Mutating an antibody Fv against the CRISPR protein Csm2

The target was the CRISPR system Cms protein Csm2 from Bacillaceae: MEIKTYLNTGYFDESGNYKREIYIDWAKAIASKLKQDKMTSASIRRFYGRVRALSTMFRDEETFQRNKHELQKLIPLVYYSLQRDQANVPESFKDFLEVNVRLAEQSLKDFKAFVDHFQSVVAFFPKEDQKGRN

The starting binder was an antibody Fv: VH: DVQLKQSGSSLVQPSQSLSVTCTVSGFSLTSHSVHWVRQSPGKGLEWLGVIFASGNTSYNAAFISRLSITKDNSKSQVFFKMNSLQARDTAIYYCAREALLDGGTGYMDYWGQGTSVTVSS VL: DIQVTQTPSSLSASLGGKVTITCKTSQDVFMFLAWYQHKPGKGPRLLIHYASHLAPGIPSRFSGSGSGRDYSFSISNLEPEDIATYYCLQDLLPLTFGGGTKLEIK

Structure prediction before any mutation:
């Protein structure tokens, strides 16, 4: 799966519903790729926590459009994090955020899809102390 | 307890090299980056470079041709070497630990005591 | 490289007063700008990070603001302990300090 292009057709199917893939197939594949690229649970949860905080701010489309720069600020933050080893953020996570923020900034409905998708990615992200047991 | 202890003061002749050792305790060089900063009478604080936990480095462009930062993780030591010193390089040289804040921004939280370096004219 | 211009280079103010210091950067630094307090014989102390966020343990009389290339730092209700030199630091590698502002209390 190519992170830069997997969302080229957006979050919605032909019926206007959120694609099943954002919850399952793509979420699993992204989580696996990020873990392979040595992203840590702490780092992914730090970014997800920021996205969740934004979701409480965006109560309607007008508020979203007026305040979507707060979502856009994730992009400079991920580039900042790439400069610093301690952040444990790989380039594949930058790619993930770039394609998702590009969609999510278009509307509140797109942003909500991004929140659900990212939550699913985090849910499939393996914890370091549990991986490889059993 | 986090500490950064630096080698003592130096008097350096023009065109000679400066070496400063920063010995750390209370944390691992494999988990924290270490920065080098100097304070001079004419310019105040000036960032010189960083060595990352990984061992990679980033330098101030004005110093990159004459500055080398290395480390020995097993000895908990960071080594600062600067060549071709001139009178304008007279300053107090510091090493400093980087820490991450909530939200993922970094800052220099613990500093060495400083190494006073005088370059005779 | 990103250049940082800090003004003024020195300030004199009364106890209980307010001062404001500014930093301009040659490029947008996307709020990655910090403010440090430096006293002789001690290492610099972080006051503000991400342009406006107080560092842990720093009282709210310190504040920061700004975006893009233009950033400000203020101290309200000046206390004797605030006598120091203040620096902004643009926080994108390679890092750049501002020239500093020496604060005196008269």
């Amino acid at each position: 799966m190519e992170i830069k292009t997997y969302l080229n057709t957006g979050y919605f199917d032909e019926s206007g519903n959120y694609k099943r893939e954002i919850y399952i197939d793509w979420a699993k594949a992204i989580a696996s790729k990020l873990k392979q690229d040595k992203m840590t649970s702490a780092s992914i949860r730090r970014f997800y926590g920021r996205v969740r905080a934004l979701s409480t701010m965006f109560r309607d489309e007008e508020t979203f459009q007026r305040n979507k720069h707060e979502l856009q600020k994730l992009i400079p933050l991920v580039y900042y994090s790439l400069q610093r080893d301690q952040a444990n953020v790989p380039e594949s996570f930058k790619d993930f955020l770039e394609v998702n923020v590009r969609l999510a900034e278009q509307s509140l409905k797109d942003f909500k899809a991004f929140v659900d998708h990212f939550q699913s990615v985090v849910a499939f992200f393996p914890k370091e102390d549990q991986k490889g047991r059993n | 307890d986090v500490q950064l202890k630096q080698s003592g003061s130096s008097l350096v002749q023009p065109s000679q090299s400066l070496s400063v050792t920063c010995t750390v305790s209370g944390f691992s060089l494999t988990s924290h980056s270490v920065h080098w900063v100097r304070q001079s009478p004419g310019k105040g604080l000036e960032w010189l470079g960083v060595i990352f936990a990984s061992g990679n480095t980033s330098y101030n462009a004005a110093f990159i041709s004459r500055l080398s930062i290395t480390k020995d993780n097993s000895k908990s030591q960071v080594f600062f070497k600067m060549n071709s010193l001139q009178a304008r390089d007279t300053a107090i040289y510091y090493c400093a630990r980087e820490a991450l804040l909530d939200g993922g921004t970094g800052y220099m939280d613990y500093w060495g005591q400083g190494t006073s370096v005088t370059v005779s004219s | 490289d990103i250049q940082v211009t800090q003004t003024p280079s020195s300030l004199s103010a009364s106890l209980g007063g307010k001062v404001t210091i500014t930093c301009k950067t040659s490029q947008d630094v996307f709020m990655f700008l910090a403010w440090y307090q430096h006293k002789p014989g001690k290492g610099p102390r972080l006051l503000i990070h991400y342009a406006s966020h107080l560092a842990p343990g720093i009282p709210s009389r310190f504040s920061g603001s700004g975006s893009g290339r233009d950033y400000s730092f203020s101290i309200s209700n000046l206390e004797p302990e605030d006598i120091a030199t203040y620096y902004c630091l643009q926080d994108l590698l390679p890092l750049t300090f501002g020239g500093g502002t020496k604060l005196e209390i008269k």

Binder residues carry the prefix H: for the heavy chain or L: for the light chain, numbered sequentially along each, and target residues have no prefix. All structures and changes in binding came from computation, not experiment.

The site centred on a helical stretch from Lys73 to Arg84 and the loop after it. In the starting model, L:Phe32 lay against Pro76, Leu77 and Tyr80, while L:Asp91 hydrogen-bonded to Tyr80 and joined H:Glu98 in forming salt bridges with Arg84. Heavy-chain serines bonded to Asp85 and Gln86 in the loop.

Step 1 paired L:Phe32Leu in CDR-L1 with L:Leu93Val in CDR-L3, and ranked far lower than the start. Both mutations shrank a contacting side chain: the ring resting on the helix, and the leucine beside Gln83. Lost packing was a plausible cause, but the variant could not be placed reliably on the target, and neither mutation could be singled out.

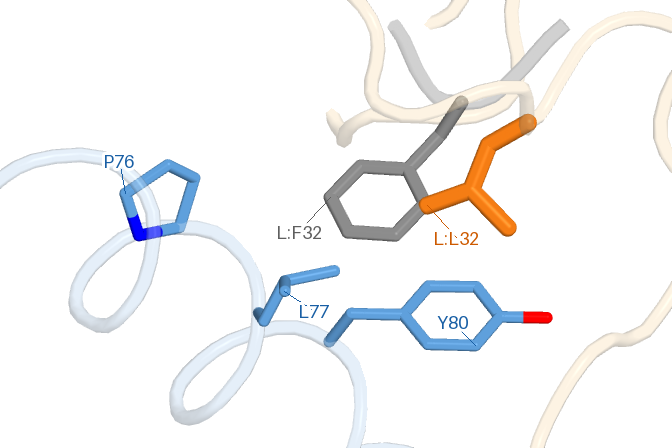
L:Phe32Leu beside Pro76, Leu77 and Tyr80, with the old side chain in gray, the new one in orange and target residues in blue. The close-ups each come from a single predicted structure, whose polar contacts are dashed; a bond that most other predictions lack is treated as absent in the text.

In step 2, L:Phe32Trp and L:Tyr50Ser were predicted to impair binding severely. The ring against the helix grew, while CDR-L2 lost a tyrosine that had grazed Arg50 and Lys73. No dependable complex emerged to show what either replacement did.

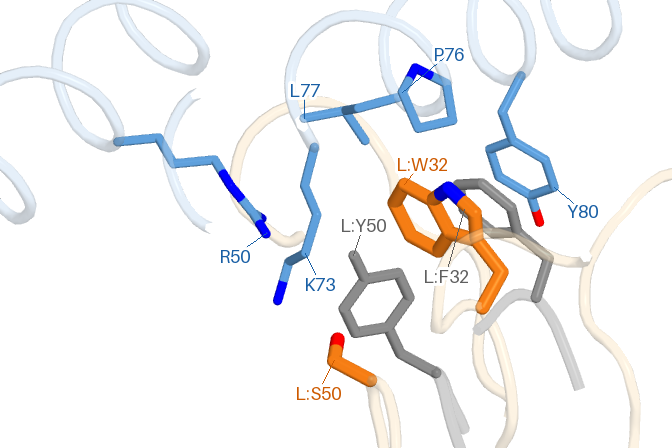
L:Phe32Trp and L:Tyr50Ser with Arg50, Lys73, Pro76, Leu77 and Tyr80.

Step 3 put H:Ser31Val, H:Phe52Tyr and H:Gly106Leu into the three heavy-chain CDRs, and the result ranked far lower. The original residues had, respectively, brushed Gln86, rested on Asp85 and made a backbone hydrogen bond to Tyr80. Each replacement added bulk, but the model was too uncertain to show whether crowding mattered.

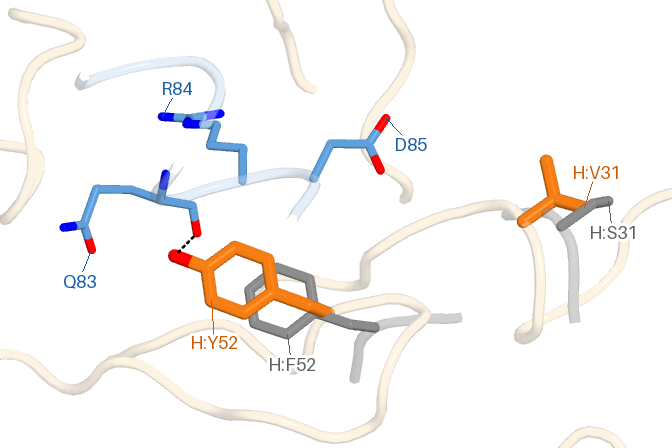
H:Phe52Tyr and H:Ser31Val with Gln83, Arg84 and Asp85.

H:Leu101Phe in CDR-H3, step 4, left predicted binding essentially unchanged. The leucine had no consistent partner, whereas the phenylalanine reached Arg46, Tyr80 and Ala87. The added contact brought no evident benefit, so the start remained the running best.

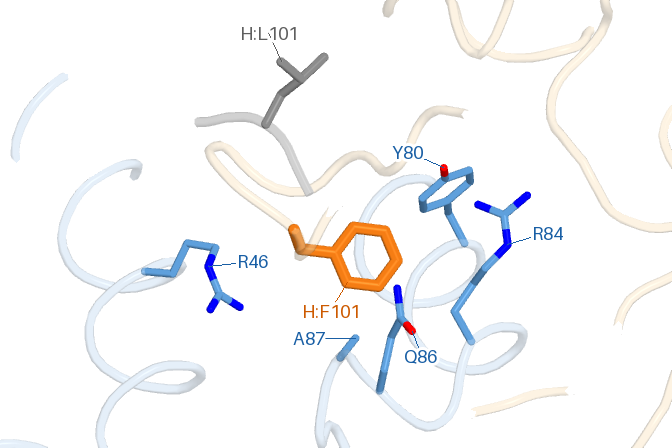
H:Leu101Phe with Arg46, Tyr80, Arg84, Gln86 and Ala87, the old binder overlaid on the new pose.

Step 5 made L:Phe30His in CDR-L1, which ranked higher and became the running best. Histidine lay against Pro76 just as phenylalanine had, and elsewhere the backbone hydrogen bonds from H:Ser33 to Gln86 and from H:Ser54 to Asp85 disappeared. A smaller, more polar ring may have suited this spot, but the contacts did not explain the gain.

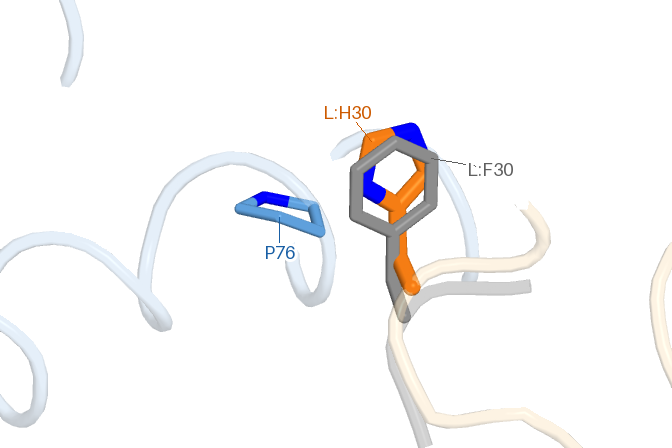
L:Phe30His beside Pro76.

Step 6 tested L:Phe32Trp alone, and it ranked far lower than the running best. Phenylalanine had fitted against Pro76, Leu77 and Tyr80, while tryptophan gave no trustworthy binding arrangement. Here the loss belonged to one mutation, probably because the larger indole ring did not fit the same space. Even an exchange between aromatic residues can disrupt a snug contact.

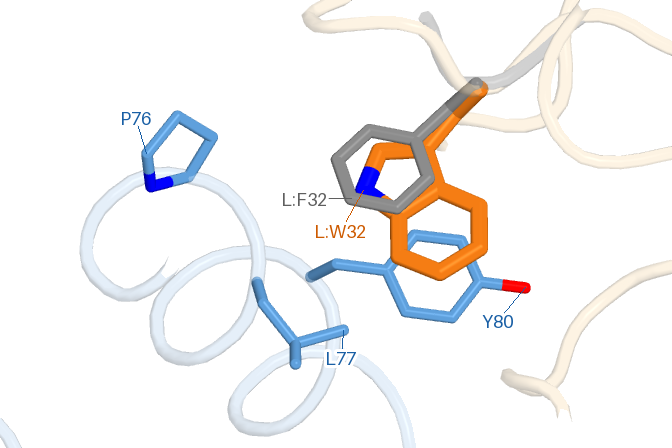
L:Phe32Trp with Pro76, Leu77 and Tyr80, the variant overlaid on the earlier design's pose.

H:Gly103Leu and L:Asp91Leu, combined in step 7, were predicted to impair binding greatly. The CDR-H3 glycine had only skimmed Arg50 and Leu77, but the CDR-L3 aspartate had held both Tyr80 and Arg84. A leucine side chain can form neither a hydrogen bond nor a salt bridge, which offered one explanation. Losing glycine's flexibility offered another, and without a reliable complex both stayed open.

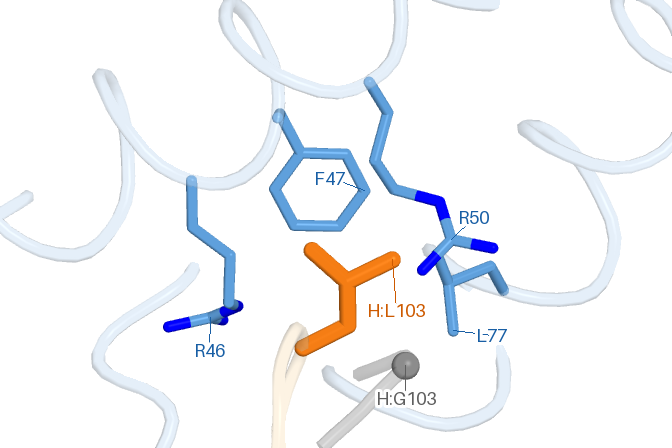
H:Gly103Leu with Arg46, Phe47, Arg50 and Leu77, the variant overlaid on the earlier design's pose.

With L:Met31Glu and L:Leu93Ile, step 8 was predicted to improve binding, and both were carried forward. The CDR-L1 methionine had made no lasting contact, whereas glutamate formed a salt bridge with Lys73. Isoleucine kept leucine's backbone bond to Gln83 and its packing against Gln83 and Arg84. The backbone bonds lost in step 5 returned, although H:Glu98 lost a hydrogen bond to Gln86. The new charge pair was a likely contributor, but it was not tested alone.

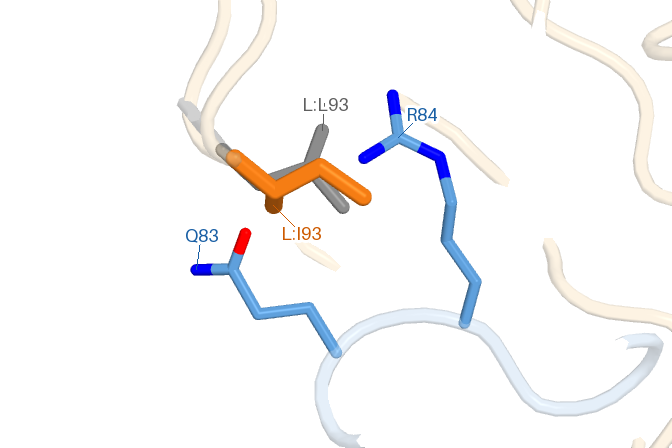
L:Leu93Ile beside Gln83 and Arg84.

Step 9 introduced H:Thr105Gly, H:Gly106Asn and L:Asp91Asn, and ranked far lower. All the replaced residues had engaged Tyr80, and the variant found no convincing position on the target. Asparagine resembles aspartate in shape but lacks the charge to pair with Arg84. That loss, the changes in CDR-H3, or both could have been responsible.

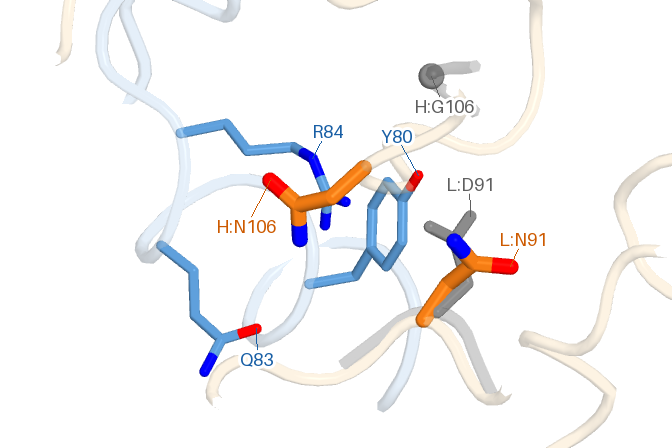
L:Asp91Asn and H:Gly106Asn with Tyr80, Gln83 and Arg84, the variant overlaid on the earlier design's pose.

In step 10, the combination of H:Ser31Tyr, H:Phe52Asn and L:Phe32Leu ranked far lower. H:Tyr31 only brushed Gln86, as serine had, and H:Asn52 added a hydrogen bond to Asp85. L:Leu32 still met Tyr80 but no longer covered Pro76 or Leu77. Among other shifts, L:Asp91 lost its hydrogen bond to Tyr80 and its salt bridge with Arg84. Together with step 1, this suggested that leucine was too small to seat the light chain on the helix, though neither step isolated it.

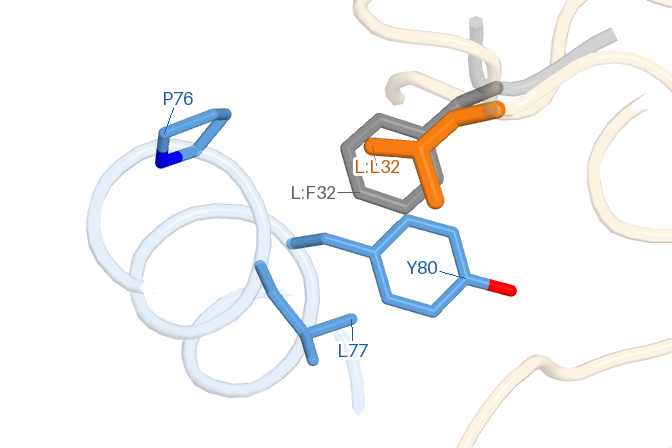
L:Phe32Leu with Pro76, Leu77 and Tyr80.

Step 11 repeated H:Leu101Phe on the newer running best, and it ranked about level. Where leucine had made no stable contact, the ring now merely grazed Arg46. In both backgrounds, the choice between these side chains seemed to matter little.

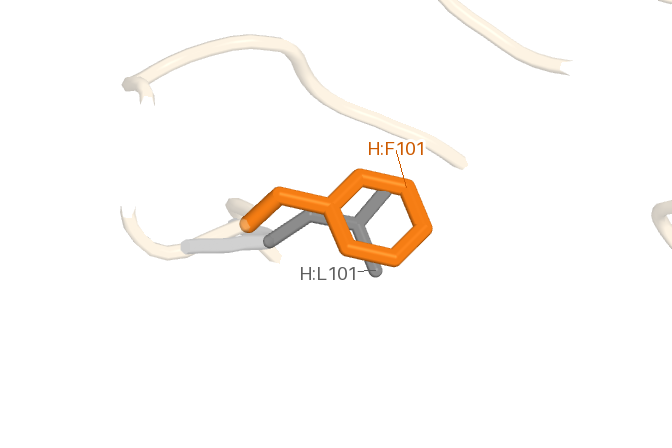
H:Leu101Phe, with no target residue close enough to be drawn.

Step 12 combined H:Gly106Asn with the reversions L:Glu31Met and L:Ile93Leu, and was predicted to impair binding. Asparagine kept the backbone bond to Tyr80, added a further hydrogen bond to it and leaned on Arg84. Contacts at L:93 were unchanged, but the Lys73 salt bridge vanished and H:Leu100 came away from Gln86. The result fitted a useful role for L:Glu31, and the model suggested that H:106 had room for a side chain.

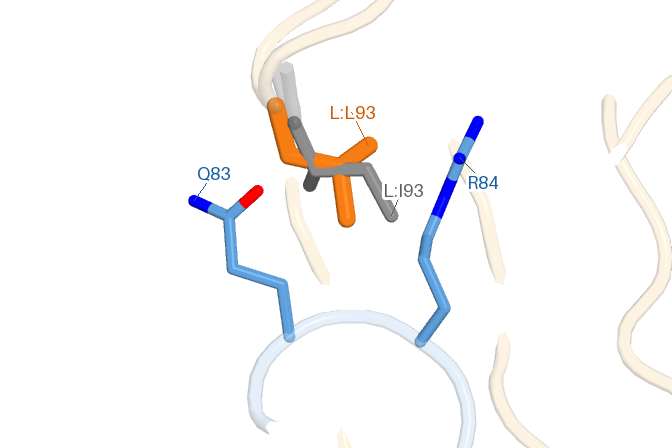
L:Ile93Leu beside Gln83 and Arg84.

H:Ser33Arg in CDR-H1, the only mutation in step 13, ranked far lower. Serine had sat close enough for a backbone hydrogen bond to Gln86, and with arginine the complex could no longer be modelled with confidence. The long, charged side chain probably could not be accommodated so near the target's loop.

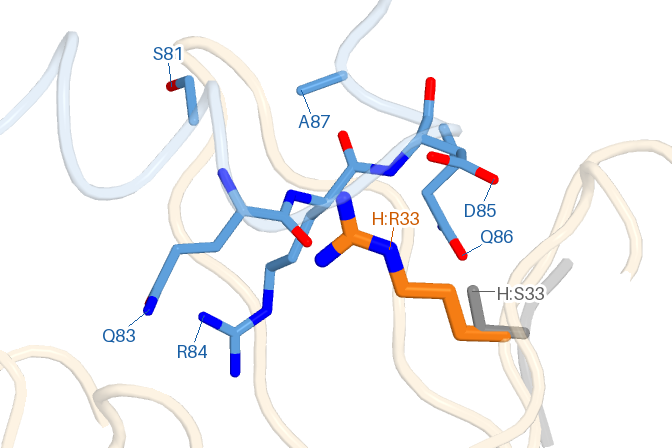
H:Ser33Arg with Ser81 and Gln83 through Ala87, the variant overlaid on the earlier design's pose.

Step 14 brought H:Ala53Tyr into CDR-H2 and H:Gly103Tyr into CDR-H3, and ranked lower. Both small residues had made only glancing contact. H:Tyr53 pressed against Asp85, Gln86 and Asn88, hydrogen-bonding to Asn88 and the Asp85 backbone, while H:Tyr103 lay on Arg50 and Leu77. These richer contacts did not account for the drop, which may have reflected loop strain or the cost of burying polar groups.

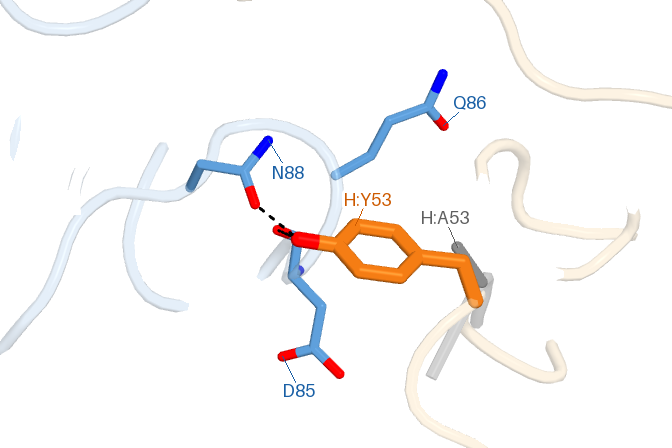
H:Ala53Tyr with Asp85, Gln86 and Asn88.

In step 15, H:Ser31Tyr, H:Asn56Lys and H:Gly106Lys were predicted to improve binding, giving a new running best. H:Tyr31 traded serine's faint contact with Gln86 for packing on Arg133, and H:Lys56 just reached Gln86 from a previously unengaged position. H:Lys106 kept the backbone bond to Tyr80, lay along Tyr80, Arg84 and Asp85, and formed a salt bridge with Asp85. Lysine's long hydrocarbon stem and charged tip plausibly suited that surface, but the gain belonged to the mutations as a group. Elsewhere, H:Phe52 shifted from Asp85 to Gln86, H:Leu100 met Arg46, L:Leu95 met Arg84, and the backbone bonds of H:Ser33 and H:Ser54 were lost again.

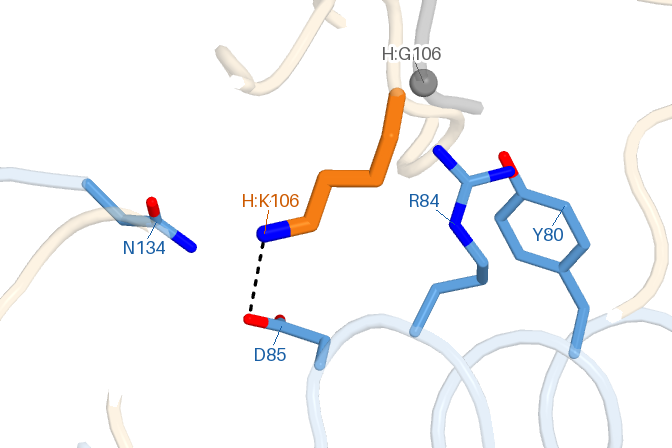
H:Gly106Lys with Tyr80, Arg84, Asp85 and Asn134.

The best design overall carried L:Phe30His, L:Met31Glu, L:Leu93Ile, H:Ser31Tyr, H:Asn56Lys and H:Gly106Lys. It ranked far higher than the start, and its interface was predicted with confidence.

Its sequence was: VH: DVQLKQSGSSLVQPSQSLSVTCTVSGFSLTYHSVHWVRQSPGKGLEWLGVIFASGKTSYNAAFISRLSITKDNSKSQVFFKMNSLQARDTAIYYCAREALLDGGTKYMDYWGQGTSVTVSS VL: DIQVTQTPSSLSASLGGKVTITCKTSQDVHEFLAWYQHKPGKGPRLLIHYASHLAPGIPSRFSGSGSGRDYSFSISNLEPEDIATYYCLQDLIPLTFGGGTKLEIK

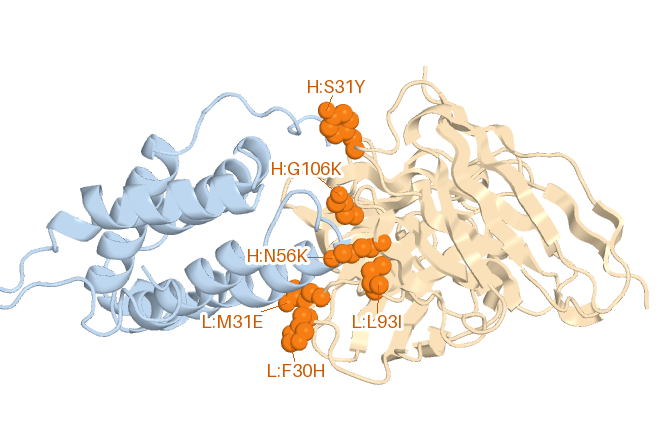
The whole final complex, with the target in pale blue, the binder in pale orange and side chains that differ from the start as orange spheres.

Against this target, the predictions favored a binder built around Tyr80 and Arg84. That meant phenylalanine at L:32 across Pro76, Leu77 and Tyr80, acidic residues at L:91 and H:98 facing Arg84, threonine at H:105 on Tyr80, and isoleucine or leucine at L:93 beside Gln83. Around that core they favored histidine at L:30 and, on the evidence of combined mutations, glutamate at L:31 for Lys73, lysine at H:106 for Asp85 and tyrosine at H:31 for Arg133.

They disfavored tryptophan at L:32 and arginine at H:33, along with every combination that put leucine at L:32, removed the charge at L:91 or enlarged H:Gly103. Extra aromatic contact was no guarantee of a higher rank, and designs fared best when they preserved the core and placed complementary charges around it.